# Shaping an antibody against KhpA

The target is KhpA, an RNA-binding protein from Eubacteriales, and the sequence used may be just one domain of it. Its site combines a hydrophobic patch on helices with an arginine-rich stretch that runs through a loop.

Target sequence: MSTDISELQELLLFLCRSLVLDTEAVQVKIDEQGNTVAMKVTCSPDDMGRLIGRGGRRAQAIRVLMKAKASQVDRRVVIDFVD

Starting antibody Fv: VH: EVKLVESGGGLGQPGGSLRLSCATSGFDLSDVELNWARQPPGKALEWLGFIFSGILGSTTEYSASVKGRFTISRDNSQGILYLQMNTLRAEDSATYYCARDDPTEPMYWGQGTSVTVSS VL: DVLMTQTPLSLPVSLGDQASISCRFSQSLSNRSAPYMLEWYLQKSGQSPKLLIYKASKRASGVPDRFSGSGSGTDFTLKISRVEAEDLGVYYCFQTFQLPDTFGGGTKLEIK

Numbering is sequential along each chain, not an antibody scheme. The target's patch includes Phe14, Leu15, Leu19 and Ala61, and its basic stretch carries Arg50, Arg54, Arg57 and Arg58. All structures and binding effects here come from computation, not experiment. Each round makes substitutions in the best design so far, called the reference.

## CDR-H2 and the light-chain loops

Round 1. Heavy-chain Leu56 rests on target Leu19, Arg58 and Ala61, while light-chain Ser33 grazes target Ile52. What follows from heavy-chain p.Leu56Gly with light-chain p.Ser33Tyr?

Result: Predicted affinity falls sharply, and the starting design remains the reference. The complex cannot be modelled reliably, so the new contacts are unknown. Glycine may leave the hydrophobic patch uncovered, though the bulky tyrosine could also contribute.

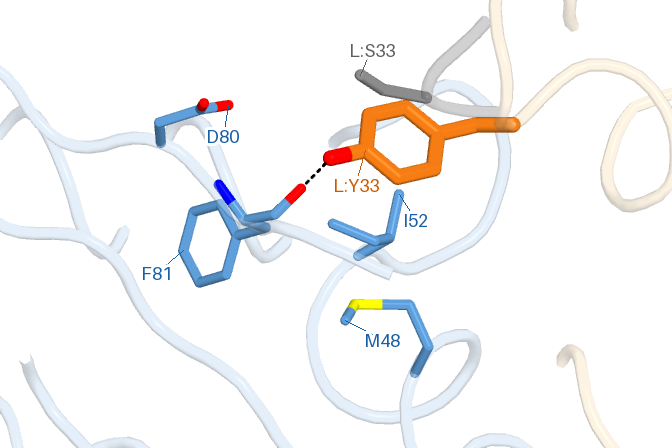
Light-chain p.Ser33Tyr near target Met48, Ile52, Asp80 and Phe81, with the old side chain gray, the new one orange and target residues blue. Throughout, dashed lines are the polar contacts of just the one model drawn; only those that persist from model to model count as bonds in the text.

Round 2. Light-chain Leu99 lies against target Arg57. How does light-chain p.Leu99Ser fare?

Result: The variant is predicted to bind worse and is dropped. Serine only brushes target Gly55, and light-chain Thr96 shifts its backbone hydrogen bond from target Arg57 to Gly55. The small polar side chain probably cannot replace leucine's contact with the arginine.

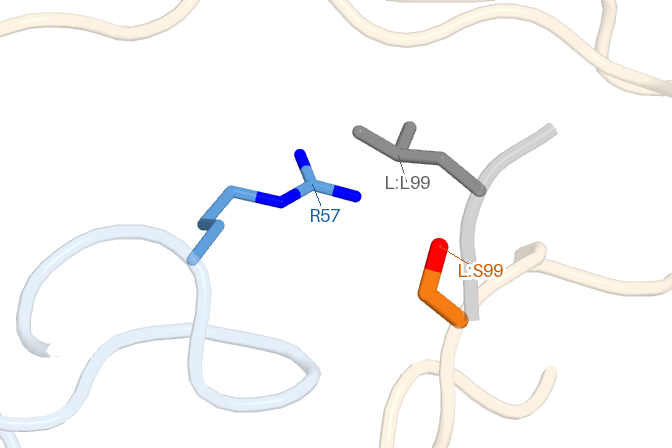
Light-chain p.Leu99Ser beside target Arg57.

Round 3. Heavy-chain Leu56 covers target Leu19, Arg58 and Ala61, and light-chain Thr96 hydrogen-bonds to target Arg54 and Arg57. What about heavy-chain p.Leu56Val with light-chain p.Thr96His?

Result: Predicted affinity decreases greatly, so the reference stands. No dependable structure emerges. Valine may reach too short a distance, or histidine may crowd target Arg54.

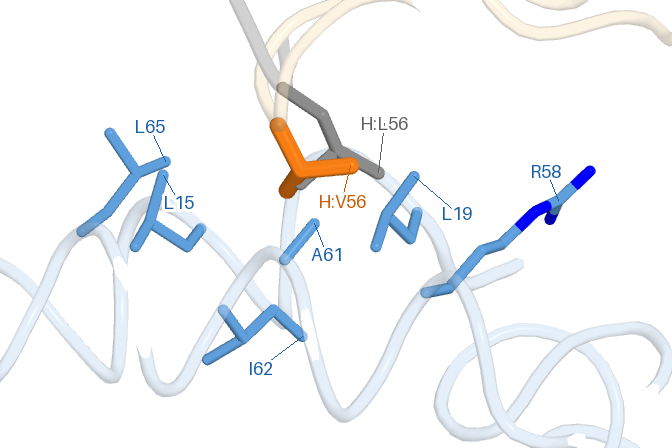
Heavy-chain p.Leu56Val among target Leu19, Arg58, Ala61 and their neighbors.

## Around the target's arginines

Round 4. The backbone of heavy-chain Asp31 hydrogen-bonds to target Arg58, and heavy-chain Phe52 leans on target Arg57 and Ala61. What do heavy-chain p.Asp31Asn and p.Phe52Leu do?

Result: Predicted affinity rises, and both substitutions enter the reference. Asparagine retains the backbone bond, which needs no side-chain charge, while leucine contacts only target Arg57. These contacts do not explain the gain, and neither substitution can be credited alone.

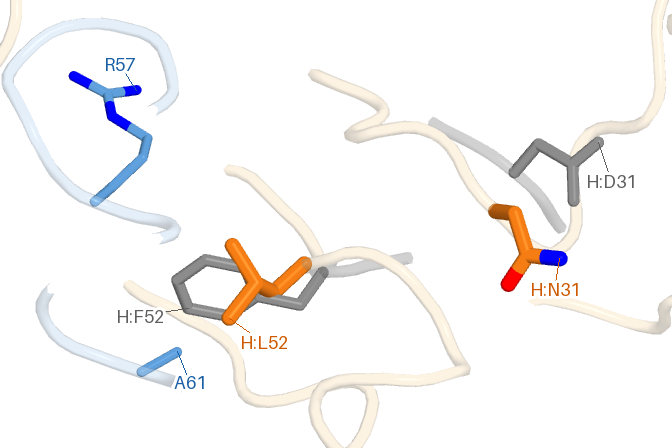
Heavy-chain p.Phe52Leu and p.Asp31Asn with target Arg57 and Ala61.

Round 5. Heavy-chain Ile55 sits on target Phe14, Ser18 and Leu19, and light-chain Glu39 forms a salt bridge with target Arg54. What happens with heavy-chain p.Ile55Leu and light-chain p.Glu39Trp?

Result: The pair is predicted to bind far worse and is discarded. Leucine keeps the patch contacts and adds target Leu15, while tryptophan touches target Arg54 without balancing its charge. Losing the glutamate is the likelier cause, even though light-chain Asp101 gains a bridge to that arginine.

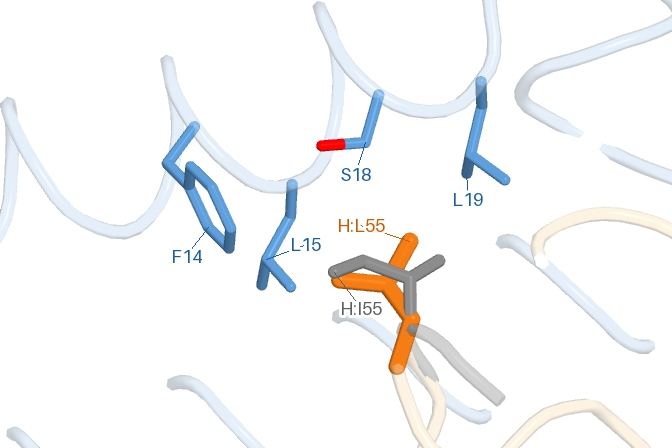
Heavy-chain p.Ile55Leu against target Phe14, Leu15, Ser18 and Leu19.

Round 6. Light-chain Leu99 now only skims target Arg57, with which light-chain Asp101 makes a salt bridge. What is the effect of light-chain p.Leu99Lys and p.Asp101Val?

Result: Predicted affinity falls steeply, and neither is kept. Lysine lies against target Arg57, valine hardly reaches it, and heavy-chain Asp101 picks up a bridge to it. Removing an acid while placing a positive charge beside arginine is plausibly unfavorable.

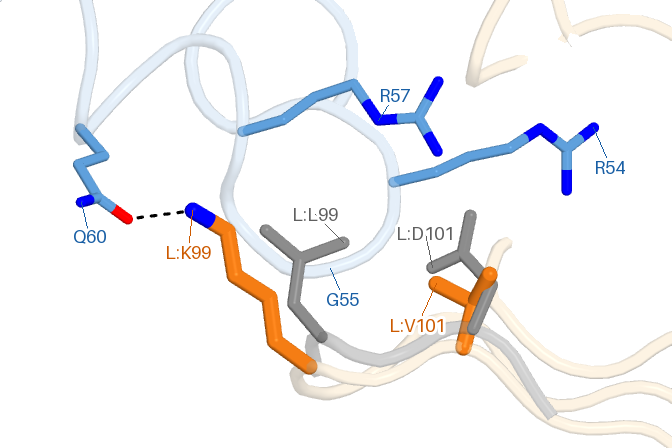
Light-chain p.Leu99Lys and p.Asp101Val near target Arg54, Gly55, Arg57 and Gln60, with the old binder laid onto the new pose.

Round 7. Heavy-chain Glu33 lies along target Arg58 and pairs with its charge, while heavy-chain Pro103 meets target Gly53 and Arg58. How do heavy-chain p.Glu33Trp and p.Pro103Asn perform?

Result: The reference stays, because predicted affinity decreases greatly. The binding arrangement is too uncertain to read. A lost salt bridge, tryptophan's bulk or a looser CDR-H3 could each be responsible.

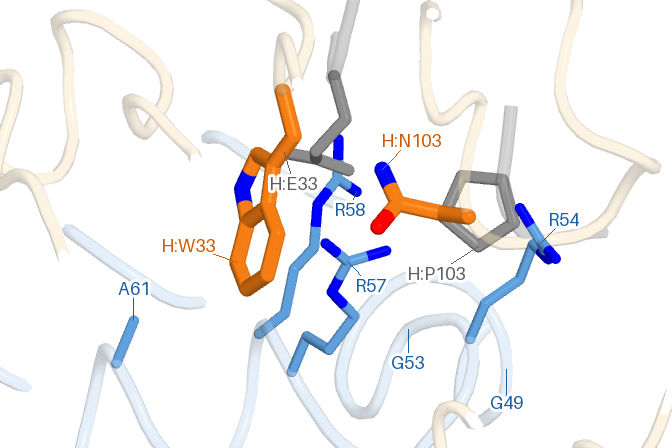
Heavy-chain p.Pro103Asn and p.Glu33Trp near target residues including Gly53, Arg54, Arg57 and Arg58.

Round 8. Heavy-chain Glu33 still pairs with target Arg58, whereas light-chain Arg32 has no lasting target contact. What comes of heavy-chain p.Glu33Asp with light-chain p.Arg32Asp?

Result: This design is predicted to bind better and becomes the reference. The shorter heavy-chain acid preserves the salt bridge, and light-chain Asp32 just grazes target Asp83. A more negative antibody may suit this basic site, but the two effects are not separated.

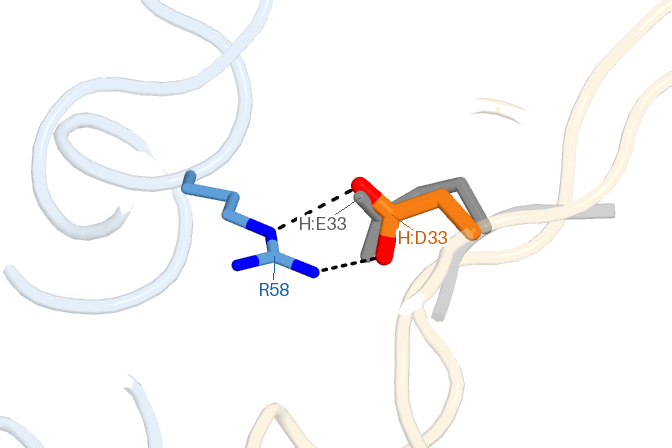
Heavy-chain p.Glu33Asp beside target Arg58.

## The rim of the site

Round 9. Light-chain Asp32 and Phe97 make glancing contact with target Asp83 and Gly55, respectively. What do light-chain p.Asp32Tyr and p.Phe97Tyr bring?

Result: Predicted affinity is essentially unchanged, and the reference holds. Light-chain Tyr32 finds no steady partner, and light-chain Tyr97 still only brushes target Gly55. Both positions seem peripheral, suggesting that an acid at light-chain 32 is not essential.

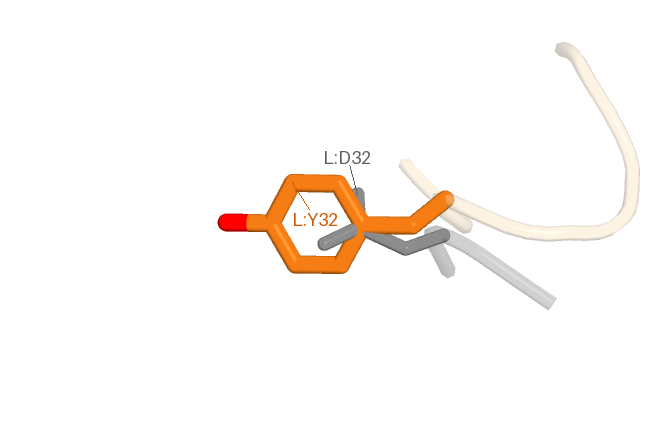
Light-chain p.Asp32Tyr, with no target residue close enough to draw.

Round 10. Heavy-chain Val32 skims target Arg58, and heavy-chain Thr104 rests on and hydrogen-bonds to target Arg50. What about heavy-chain p.Val32Thr and p.Thr104Gly?

Result: The variant is predicted to bind about as well and is not adopted. Neither new residue keeps a steady target contact. Compensation may come from heavy-chain Glu105, which gains a salt bridge with target Arg50, and heavy-chain Asn31, which hydrogen-bonds to the backbone of target Ser18.

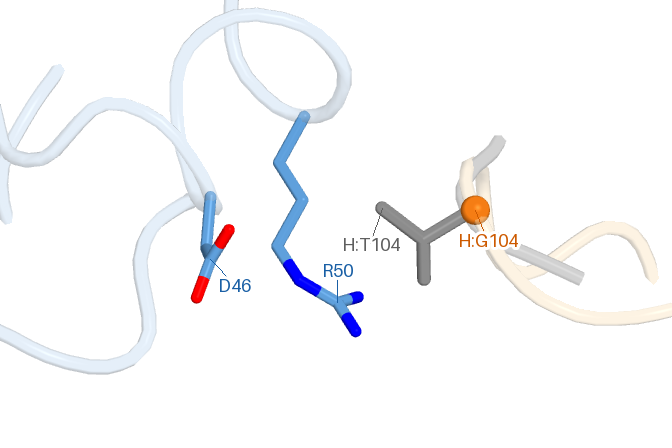
Heavy-chain p.Thr104Gly near target Asp46 and Arg50.

Round 11. Heavy-chain Ser53 scarcely reaches target Leu19 and Arg58. What does heavy-chain p.Ser53Val do?

Result: Predicted affinity increases, and valine joins the reference. It settles against target Arg58, while heavy-chain Ile55 trades contact with target Leu15 for Phe14. The larger nonpolar side chain probably fills space beside the arginine, whose hydrocarbon stem offers a packing surface.

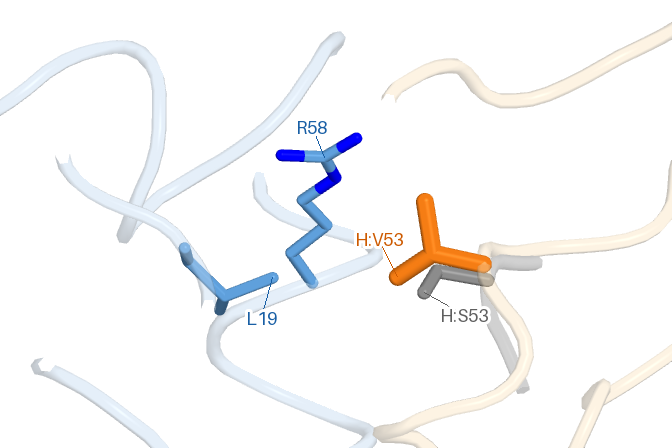
Heavy-chain p.Ser53Val with target Leu19 and Arg58.

## The surroundings of target Arg54

Round 12. Target Arg54 is hydrogen-bonded to the backbone of heavy-chain Glu105 and flanked by light-chain Met37. How do heavy-chain p.Glu105Ala and light-chain p.Met37Trp fare?

Result: Predicted affinity stays about level, so neither is carried forward. Alanine makes no lasting contact, while tryptophan covers target Arg54 and Gly55. The loss and the gain may cancel.

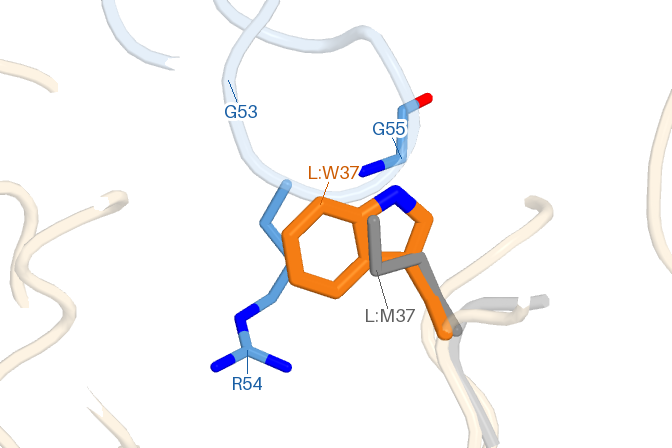
Light-chain p.Met37Trp beside target Gly53, Arg54 and Gly55.

Round 13. Heavy-chain Pro106 lightly touches target Arg54. What follows from heavy-chain p.Pro106Ala?

Result: Predicted affinity hardly moves, and the reference keeps its proline. Alanine makes the same faint contact, so the ring appears to contribute little here.

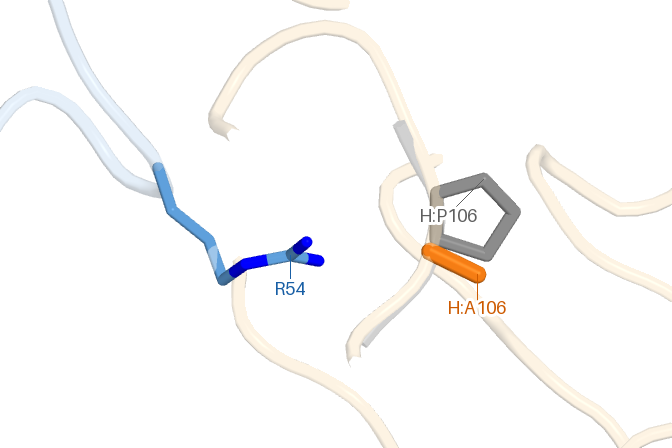
Heavy-chain p.Pro106Ala near target Arg54.

## CDR-H2 and CDR-L3

Round 14. Heavy-chain Gly57 has no steady target partner, and light-chain Asp101 bridges to target Arg57. What happens with heavy-chain p.Gly57Ser and light-chain p.Asp101Glu?

Result: Predicted affinity falls, and the pair is set aside. Serine finds no partner either, and glutamate retains the bridge. Elsewhere, heavy-chain Thr104 leaves target Gly49 while other heavy-chain contacts form, so the contacts offer no clear explanation.

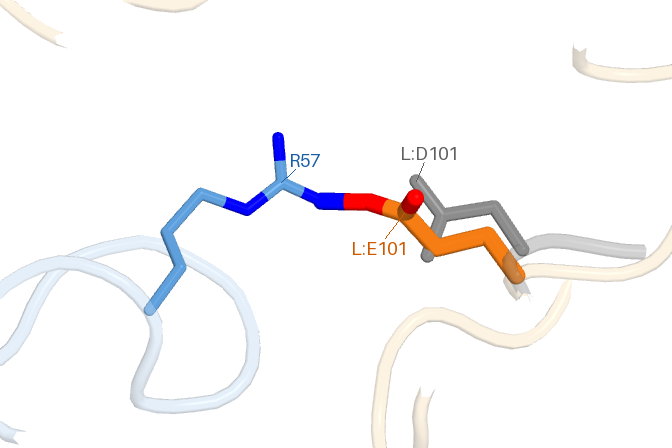
Light-chain p.Asp101Glu beside target Arg57.

Round 15. Heavy-chain Val53 presses on target Arg58, and heavy-chain Leu56 on target Leu19, Arg58, Ala61 and Ile62. What is the effect of heavy-chain p.Val53Arg and p.Leu56Ile?

Result: The design is predicted to bind much as before, and the reference stands. Arginine contacts target Leu19 and Arg58 and hydrogen-bonds to the backbone of target Ser18, while isoleucine misses target Ile62. The added contacts may be offset by that loss and by repulsion between the two arginines.

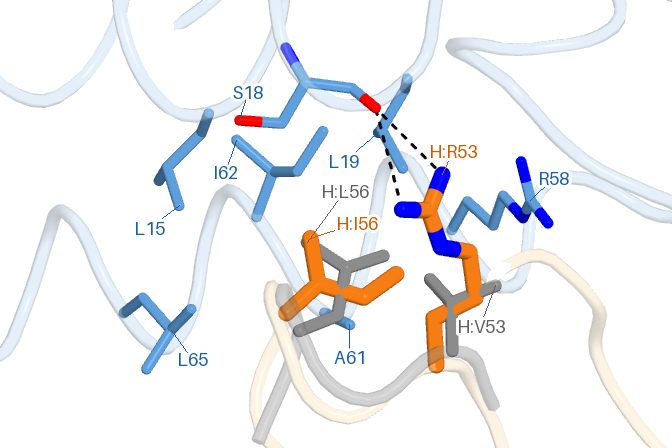
Heavy-chain p.Leu56Ile and p.Val53Arg among target Ser18, Leu19, Arg58, Ile62 and their neighbors.

Round 16. Heavy-chain Val53 contacts target Arg58, while light-chain Thr96 lies against target Arg54 and bonds through its backbone to target Arg57. What about heavy-chain p.Val53Ala with light-chain p.Thr96Ile?

Result: Predicted affinity decreases, and both are dropped. Alanine hardly reaches target Arg58. Isoleucine stays against target Arg54, but its backbone bond moves to target Gly55. Lost valine packing would fit round 11, although the light-chain shift may also matter.

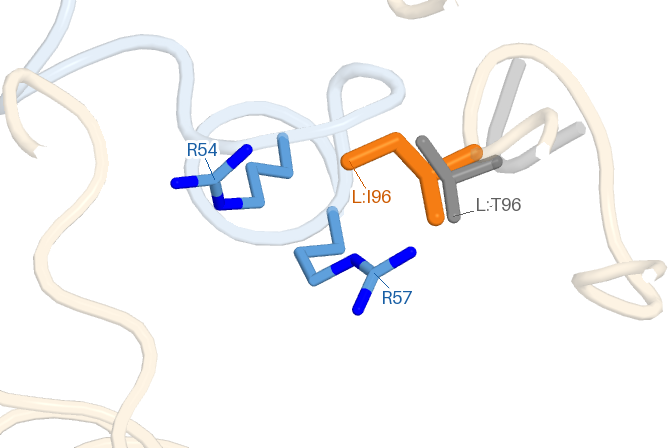
Light-chain p.Thr96Ile with target Arg54 and Arg57.

Round 17. Heavy-chain Ile55 rests on target Phe14, Ser18 and Leu19. How does heavy-chain p.Ile55Val compare?

Result: Predicted affinity is about the same, and isoleucine stays. Valine reaches the same residues, so the extra carbon seems dispensable.

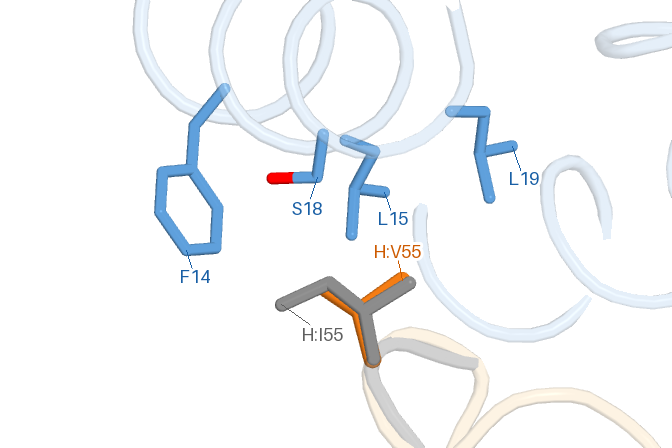
Heavy-chain p.Ile55Val against target Phe14, Leu15, Ser18 and Leu19.

## The whole interface

The best design is the reference from round 11, carrying heavy-chain p.Asp31Asn, p.Glu33Asp, p.Phe52Leu and p.Ser53Val, plus light-chain p.Arg32Asp. It is predicted to bind far better than the start, and its interface is modelled with confidence.

Final sequence: VH: EVKLVESGGGLGQPGGSLRLSCATSGFDLSNVDLNWARQPPGKALEWLGFILVGILGSTTEYSASVKGRFTISRDNSQGILYLQMNTLRAEDSATYYCARDDPTEPMYWGQGTSVTVSS VL: DVLMTQTPLSLPVSLGDQASISCRFSQSLSNDSAPYMLEWYLQKSGQSPKLLIYKASKRASGVPDRFSGSGSGTDFTLKISRVEAEDLGVYYCFQTFQLPDTFGGGTKLEIK

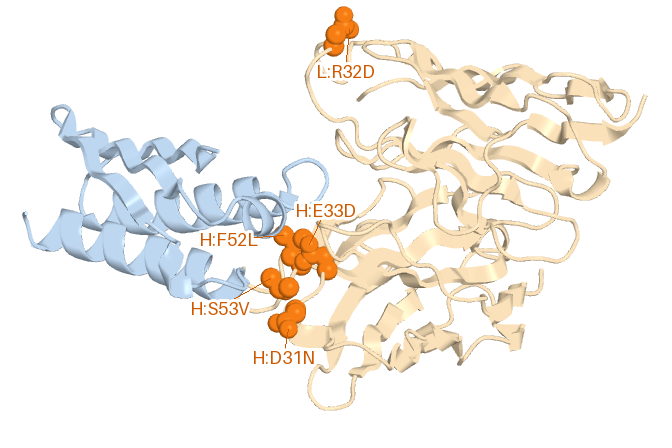
The final complex, with the target pale blue, the antibody pale orange and side chains that differ from the start as orange spheres.

What does KhpA want from a binder? The predictions favor acids facing its arginines: heavy-chain Asp33 for target Arg58, light-chain Asp101 for target Arg57, and light-chain Glu39 with heavy-chain Asp101 for target Arg54. They also favor nonpolar packing against those arginines, most clearly from heavy-chain Val53 on target Arg58, and leucine over serine at light-chain 99. On the hydrophobic patch they favor branched aliphatic side chains, with isoleucine or valine at heavy-chain 55 and leucine at heavy-chain 56.

The predictions argue against swapping the bridging acids for hydrophobic residues, shrinking heavy-chain Leu56 or Val53, and enlarging light-chain Thr96. Those warnings all come from paired substitutions, so each position's share remains an inference.